The target is excinuclease ABC subunit B.

Target sequence: MRIAIAFLLLASPAAAWEFSASPICTLTDTSAAGDITVTYDPAMTEYAVTVTLPEGQWPSDLTFGMAFANDRPLSIQTDRHVISPDGRSITVKDRGFGNVLNGLEFNTRAYAMLGDTTVGFDLTDIGPAITAFRNCPAANLA

Starting binder sequence: MKKIFELNIYSYSKDEELIRKFAEKVIELYKEDNPDAKFLSGPKYEKDEKGYFFKATVPVEVEE

Folding the sequences together gives this model.
């Protein structure tokens, strides 16, 4: 007779927004829904947001969107997204991210959307990390 | 107490159909998170004066 092995369900570590100043200013959240990373590279004067699926691939579509809810909701659509060669990551770069940062700072949920794929992120613990990101020193690598 | 605000949607696409589809998806997502929200009208679209983006605005009423 087989022995039934009861696997204890290990709770996954709760994802939390984290800030790192090095090698460039980086704001990151890792969760079961996927990873989101926002960077600022002062040498390039360039912001980027990258959303990585936990598995599978982003579909091809003409526009990428982000939506932020619920306290000061706003949404952003662009056609300047780039999908990684393995299809798992989507990146948007720009010289300014004011609406993205306001969306992240002042809301409780963020969504990344391409085609029929939508990924949601919890923002309730972002406050300290995004404050650190906004105050990231210009001399990080100088 | 009821509160009215505007849901703001910014698009850097030049294709009006893609802008409308995005606005519909955003409204749908907001309804999922806020089942008691009352959308007072459909989206009102306007083009940025310099042509850099389109903005859609949707008036929403929620209970505080």
């Amino acid at each position: 007779m087989r022995i039934a092995i009861a696997f204890l369900l290990l709770a996954s570590p709760a994802a939390a927004w984290e800030f790192s100043a090095s090698p460039i200013c980086t704001l990151t959240d890792t969760s079961a829904a996927g990873d989101i990373t926002v960077t600022y590279d002062p040498a390039m004067t360039e912001y980027a947001v990258t959303v990585t699926l936990p598995e599978g691939q982003w579909p091809s579509d003409l526009t990428f969107g982000m939506a932020f809810a619920n306290d000061r909701p706003l949404s952003i659509q662009t056609d300047r997204h780039v999908i990684s060669p393995d299809g798992r990551s989507i990146t948007v770069k720009d010289r300014g991210f004011g609406n993205v940062l306001n969306g992240l700072e002042f809301n409780t949920r963020a969504y990344a959307m391409l085609g029929d794929t939508t990924v949601g992120f919890d923002l309730t613990d972002i406050g300290p990390a995004i404050t650190a990101f906004r105050n990231c020193p210009a001399a990080n690598l100088a | 107490m009821k509160k009215i605000f505007e849901l703001n949607i910014y698009s850097y696409s030049k294709d009006e159909e893609l802008i409308r589809k995005f606005a519909e998806k955003v409204i749908e997502l907001y309804k999922e998170d806020n089942p008691d929200a009352k959308f007072l009208s459909g989206p009102k679209y306007e083009k940025d004066e310099k042509g850099y983006f389109f903005k859609a605005t949707v008036p929403v009423e929620v209970e505080e």

All structures and effects on binding described here are computed, and none has been tested experimentally.

## Variant 1: N8L+F22T+L29V

N8L+F22T+L29V is predicted to hurt binding severely. In the starting binder, strand residue N8 pairs with the backbone of target S75. On the helix, F22 lies against target G65, S75, I76, Q77 and M113, and L29 also meets M113. Smaller side chains may leave this patch uncovered, but the variant cannot be placed reliably, and the starting design remains the current lead.

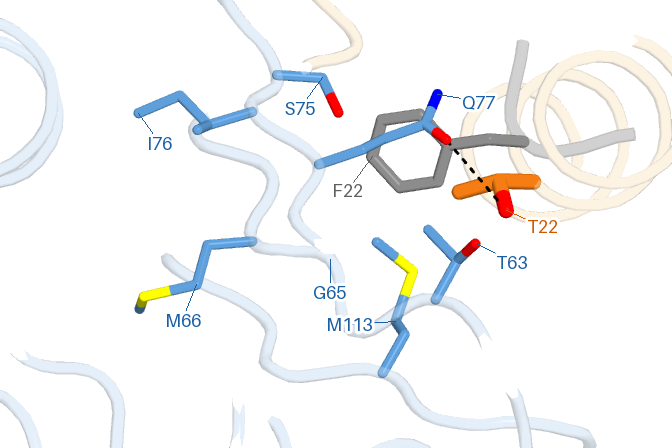
F22T near target G65, S75, Q77 and M113, with the old side chain gray, the new one orange and target residues blue. These views use one predicted model apiece and draw its polar contacts as dashes; the discussion ignores those that don't recur across predictions.

## Variant 2: I19F

Relative to the current lead, I19F raises predicted affinity and is carried forward. Either side chain at this helix position only grazes target Q77, so direct contact does not explain the gain. Binder S13 now rests against target D79, which may reflect a small shift in seating.

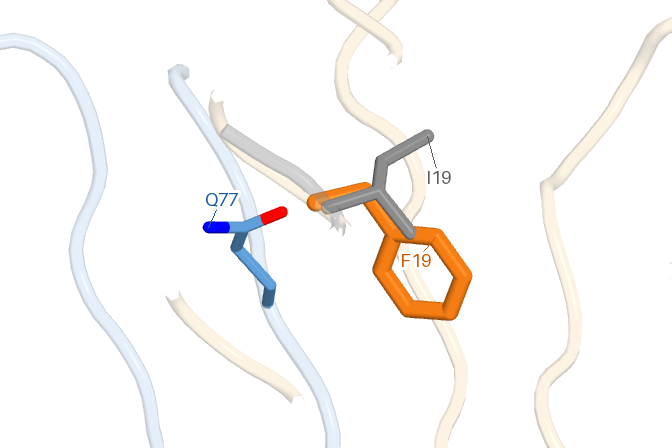
I19F beside target Q77.

## Variant 3: S11T+F19L+N34Y

S11T+F19L+N34Y yields a weaker predicted binder. T11 preserves the hydrogen bond to target Q77, and L19 remains marginal to the interface. In the binder's loop, Y34 bonds to the backbone of target N70 and lies against N70 and P73. These contacts suggest no penalty, so losing the favorable F19 may contribute.

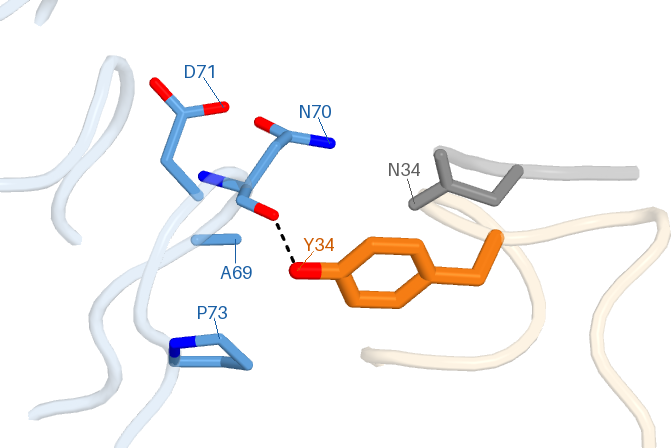
N34Y near target N70 and P73.

## Variant 4: D33E

D33E leaves the modeled hold on the target about as it was and is not retained. The longer acid keeps the helix's hydrogen bond to target Y111 and adds packing there, while binder Y30 gains bonds to the backbone of target F68 and L74. Added contacts evidently need not improve the prediction.

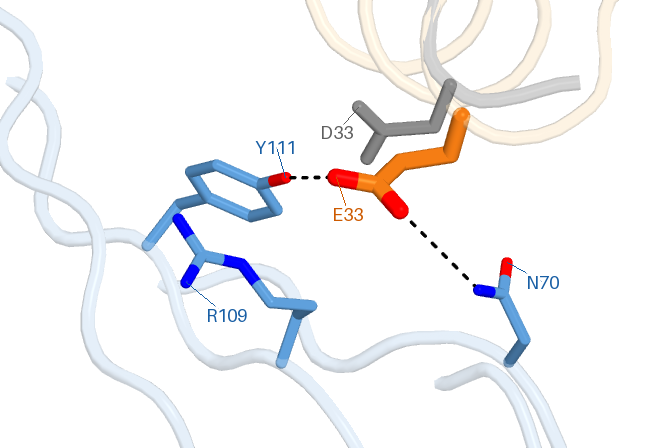
D33E near target N70, R109 and Y111.

## Variant 5: N8G+F22M+L29Y

With N8G+F22M+L29Y, the binder is expected to rank far below the current lead. Modeling finds no dependable bound arrangement. Glycine may loosen the strand pairing with target S75, methionine lacks the flat face that F22 lays over target G65, and tyrosine may crowd target Y111 and M113. These possibilities cannot be separated.

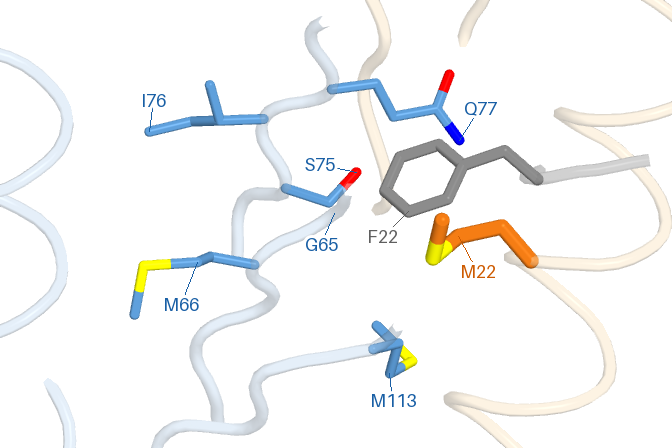
F22M near target G65, S75, Q77 and M113.

## Variant 6: S13N+L29V+Y30T

S13N+L29V+Y30T greatly impairs predicted binding. N13 still meets target D79, but V29 gives up the leucine's packing against target Y111 and M113, and T30 loses the tyrosine's light touch on target N70. Both short, β-branched residues may lack reach, and neither is generally favorable in a helix.

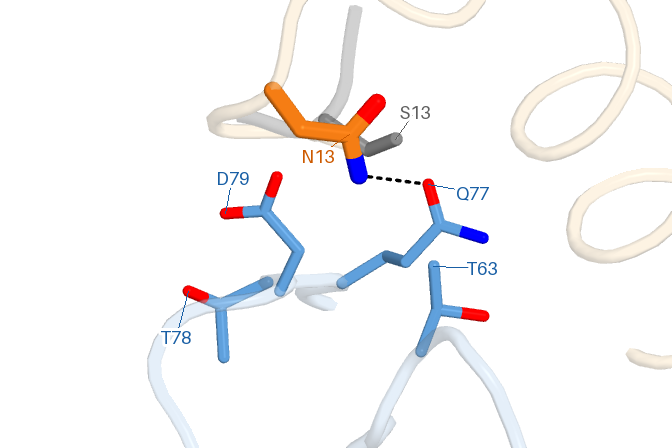
S13N near target T63, Q77, T78 and D79.

## Variant 7: N8P+S13V+D33E

Against the current lead, N8P+S13V+D33E raises computed affinity, and all three edits are carried forward. P8 keeps the backbone bond to target S75 and adds packing against target L74. V13 reaches beyond target D79 to T63, Q77 and T78, while E33 leans on target Y111. Binder I9 draws back from S75. Since D33E alone is neutral, the new nonpolar surface at positions 8 and 13 is the likelier source of the gain.

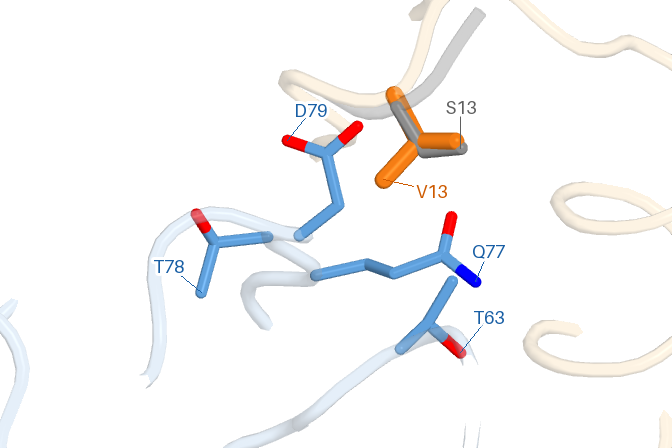
S13V near target T63, Q77, T78 and D79.

## Variant 8: F5V+L18E+E33D

F5V+L18E+E33D gives a binder predicted to be about equally good, so the current lead stands. V5 still meets target P73, and D33 still bonds to target Y111. E18 preserves the helix's packing against target L62 and T63 and adds a hydrogen bond to T63, a benefit perhaps offset by repulsion from target D61.

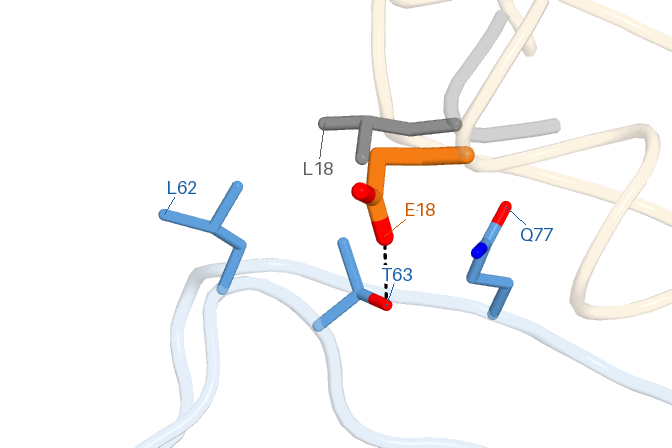
L18E near target L62, T63 and Q77.

## Variant 9: S11L

S11L leaves the predicted hold on the target much looser. The serine sits in the binder strand, packed against target Q77 and hydrogen-bonded to it, whereas leucine gives no trustworthy complex. Leucine cannot form that bond, and its bulk probably obstructs the close approach of the strands.

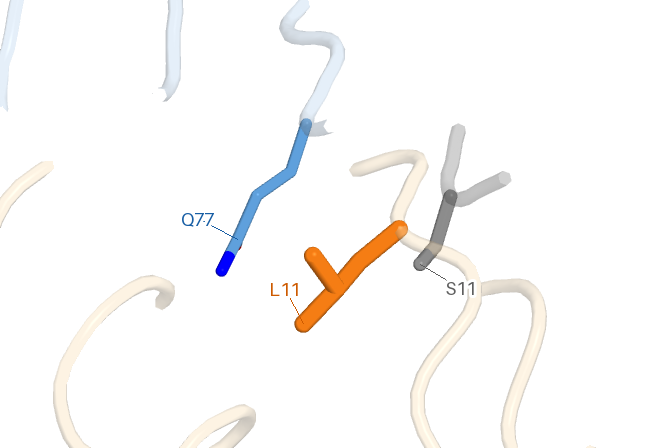
S11L beside target Q77.

## Variant 10: P8N+V13I+L29I

With P8N+V13I+L29I, the binder is predicted to rank below the current lead. N8 loses the proline's contact with target L74, as does binder Y10 its own. I13 meets the same target residues as valine, and I29 reaches target M113 as well as Y111. Poorer coverage of L74 is a plausible cause, though no edit is isolated.

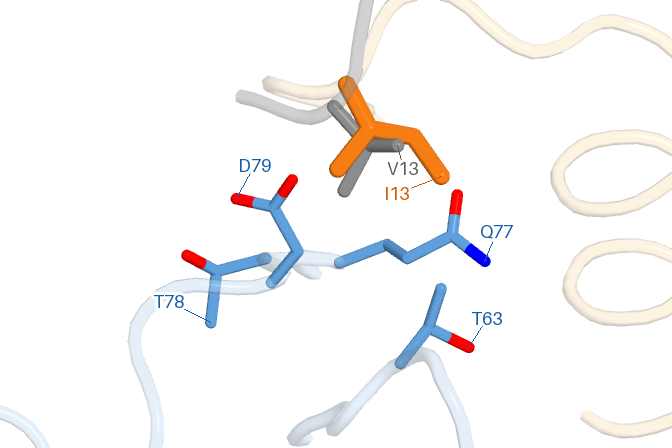
V13I near target T63, Q77, T78 and D79.

## Variant 11: I9K

I9K sharply reduces modeled binding. The isoleucine only brushes target S75, and lysine does little more at S75 and Q77, but binder Y12 loses its packing against target I76. The effect may be indirect, with a flexible, charged side chain supporting the binder strand less well than a hydrophobic one.

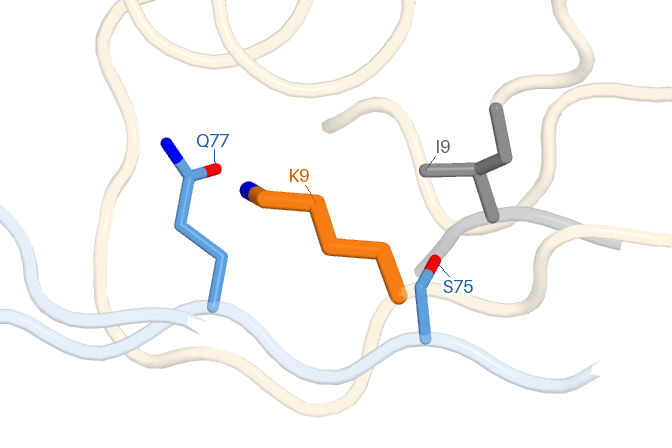
I9K near target S75 and Q77, with the old binder superimposed on the new pose.

## Variant 12: Y10T+Y12T+Y30V

Compared with the current lead, Y10T+Y12T+Y30V lowers predicted affinity greatly. Backbone pairing survives, and T10 adds a bond to the backbone of target S75. However, position 10 no longer covers target L74 and N99, nor position 12 target I76. V30 forfeits packing against target P73 and bonds to the backbone of F68 and L74. Strand pairing appears insufficient without large side chains around it.

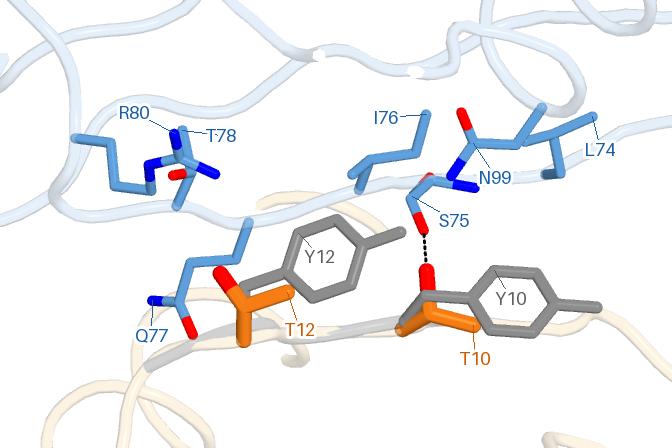
Y10T+Y12T near target L74, S75, I76, Q77 and N99.

## Variant 13: P8D+S11G+Y30F

P8D+S11G+Y30F produces a binder of similar computed strength and is not adopted. D8 keeps its backbone bond but leaves target L74, G11 loses the bond to target Q77, and F30 retains only the packing against target P73. Binder I9 regains contact with target S75. Unless the edits compensate for one another, smallness at position 11 and a ring at position 30 seem more important than either hydroxyl.

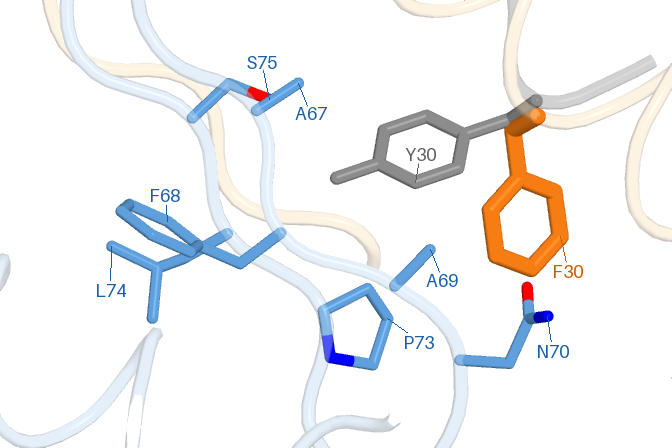
Y30F near target F68, P73 and L74.

## Variant 14: P8V+S11E+L29P

P8V+S11E+L29P leaves the modeled hold far looser. The binder settles in a different pose, with V8 pairing with target D116 and T118, E11 forming a salt bridge with target R109, and P29 making no lasting contact. Proline probably distorts the helix, and glutamate may be too large for the original site beside target Q77.

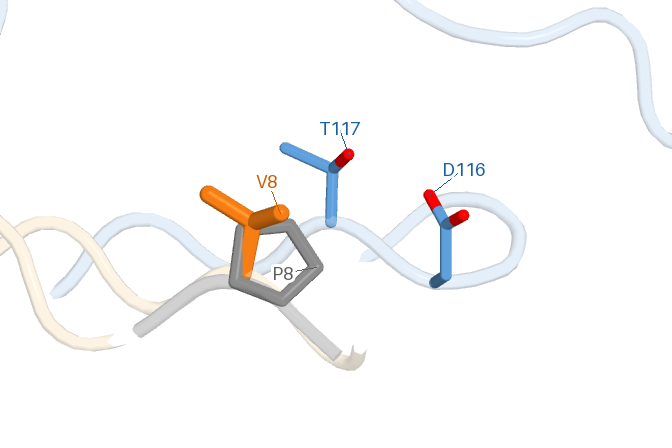
P8V near target D116 and T117, with the old binder superimposed on the new pose.

## Variant 15: F5M+F22Y+E33I

With F5M+F22Y+E33I, the binder is expected to rank above the current lead, and all three edits are carried forward. M5 maintains contact with target P73. Y22 keeps most of the ring's packing and adds hydrogen bonds to target S75 and the backbone of M66 and I76, suggesting that its hydroxyl suits the polar groups lining this site. I33 trades the bond to target Y111 for nonpolar contact with A69 and Y111. Binder L7 and Y30 also gain packing against target L74 and A67, respectively. No single edit can be credited.

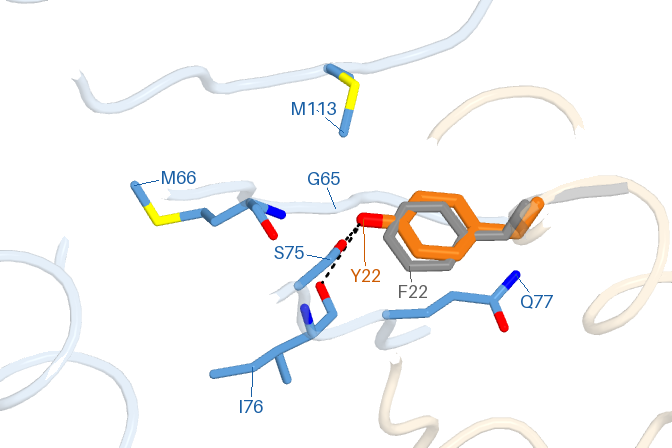
F22Y near target G65, M66, S75, I76 and M113.

## Variant 16: Y12S+Y22Q+I33L

Y12S+Y22Q+I33L is predicted to hurt binding. S12 exchanges packing against target I76 and R80 for a bond to T78. Q22 meets only target T63 and Q77, without the tyrosine's hydrogen bonds, and L33 loses target A69. Smaller polar residues seem poor substitutes for these rings.

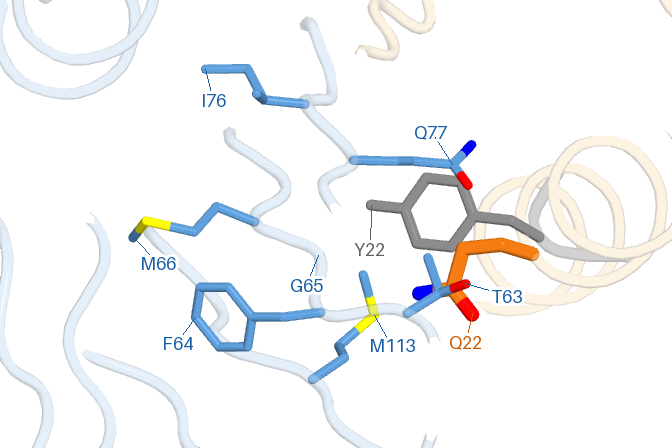
Y22Q near target T63, G65, Q77 and M113.

## Variant 17: L7Y+V13N+F19Y

With the current lead as the baseline, L7Y+V13N+F19Y lowers predicted affinity steeply. Y7 adds contact with target S75, and Y19 still only skims target Q77. N13 retains just target D79, while binder Y30 loses its contact with target A67 and its bonds to F68 and L74. These losses plausibly outweigh the added packing.

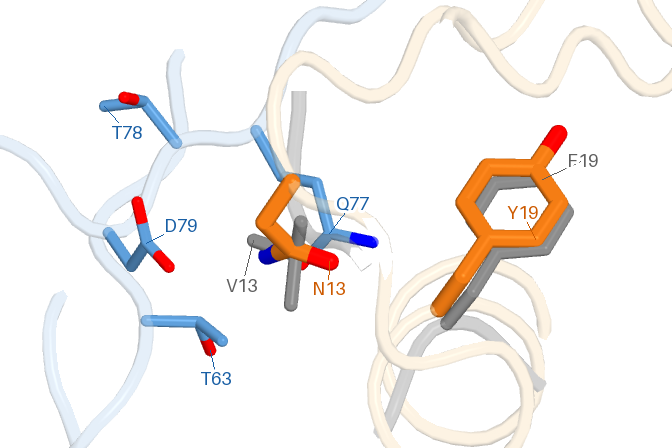
V13N+F19Y near target T63, Q77, T78 and D79.

## Final design and interface preferences

Variant 15 is the best design overall. It carries F5M+N8P+S13V+I19F+F22Y+D33I relative to the start, is predicted to bind far better, and has a confidently modeled interface.

Final binder sequence: MKKIMELPIYSYVKDEELFRKYAEKVIELYKEINPDAKFLSGPKYEKDEKGYFFKATVPVEVEE

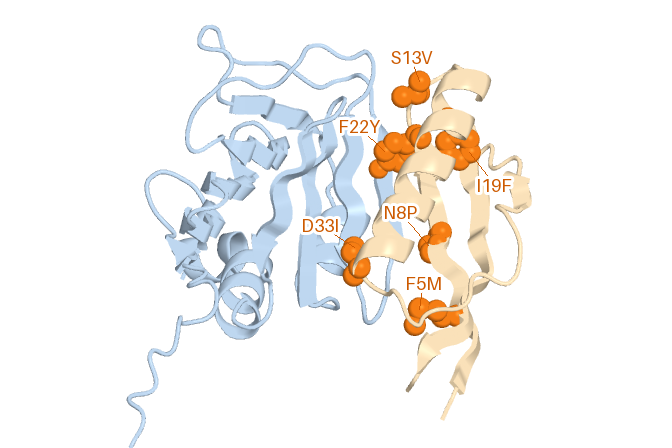
The final complex, with the target pale blue, the binder pale orange and side chains that differ from the start as orange spheres.

The predictions favor a binder whose positions 8, 10 and 12 pair with the backbone of target S75 and Q77, with aromatic residues at 10 and 12 covering target L74 and I76. Proline suits position 8 but does not appear essential. Position 9 favors isoleucine over lysine, position 11 a very small residue, and position 13 a compact nonpolar one such as valine.

On the binder helix, the predictions favor phenylalanine at 19 and rings at 22 and 30, with Y22 both packing and hydrogen-bonding between target G65 and S75. Leucine at 29 and isoleucine at 33 cover the patch around target Y111, although an acid is also tolerated at 33.

The clearest predicted liabilities, each tested alone, are lysine at binder position 9 and leucine at 11. Combined edits argue less directly against asparagine at 13, valine or proline at 29, and removing the rings at 10, 12, 22 or 30.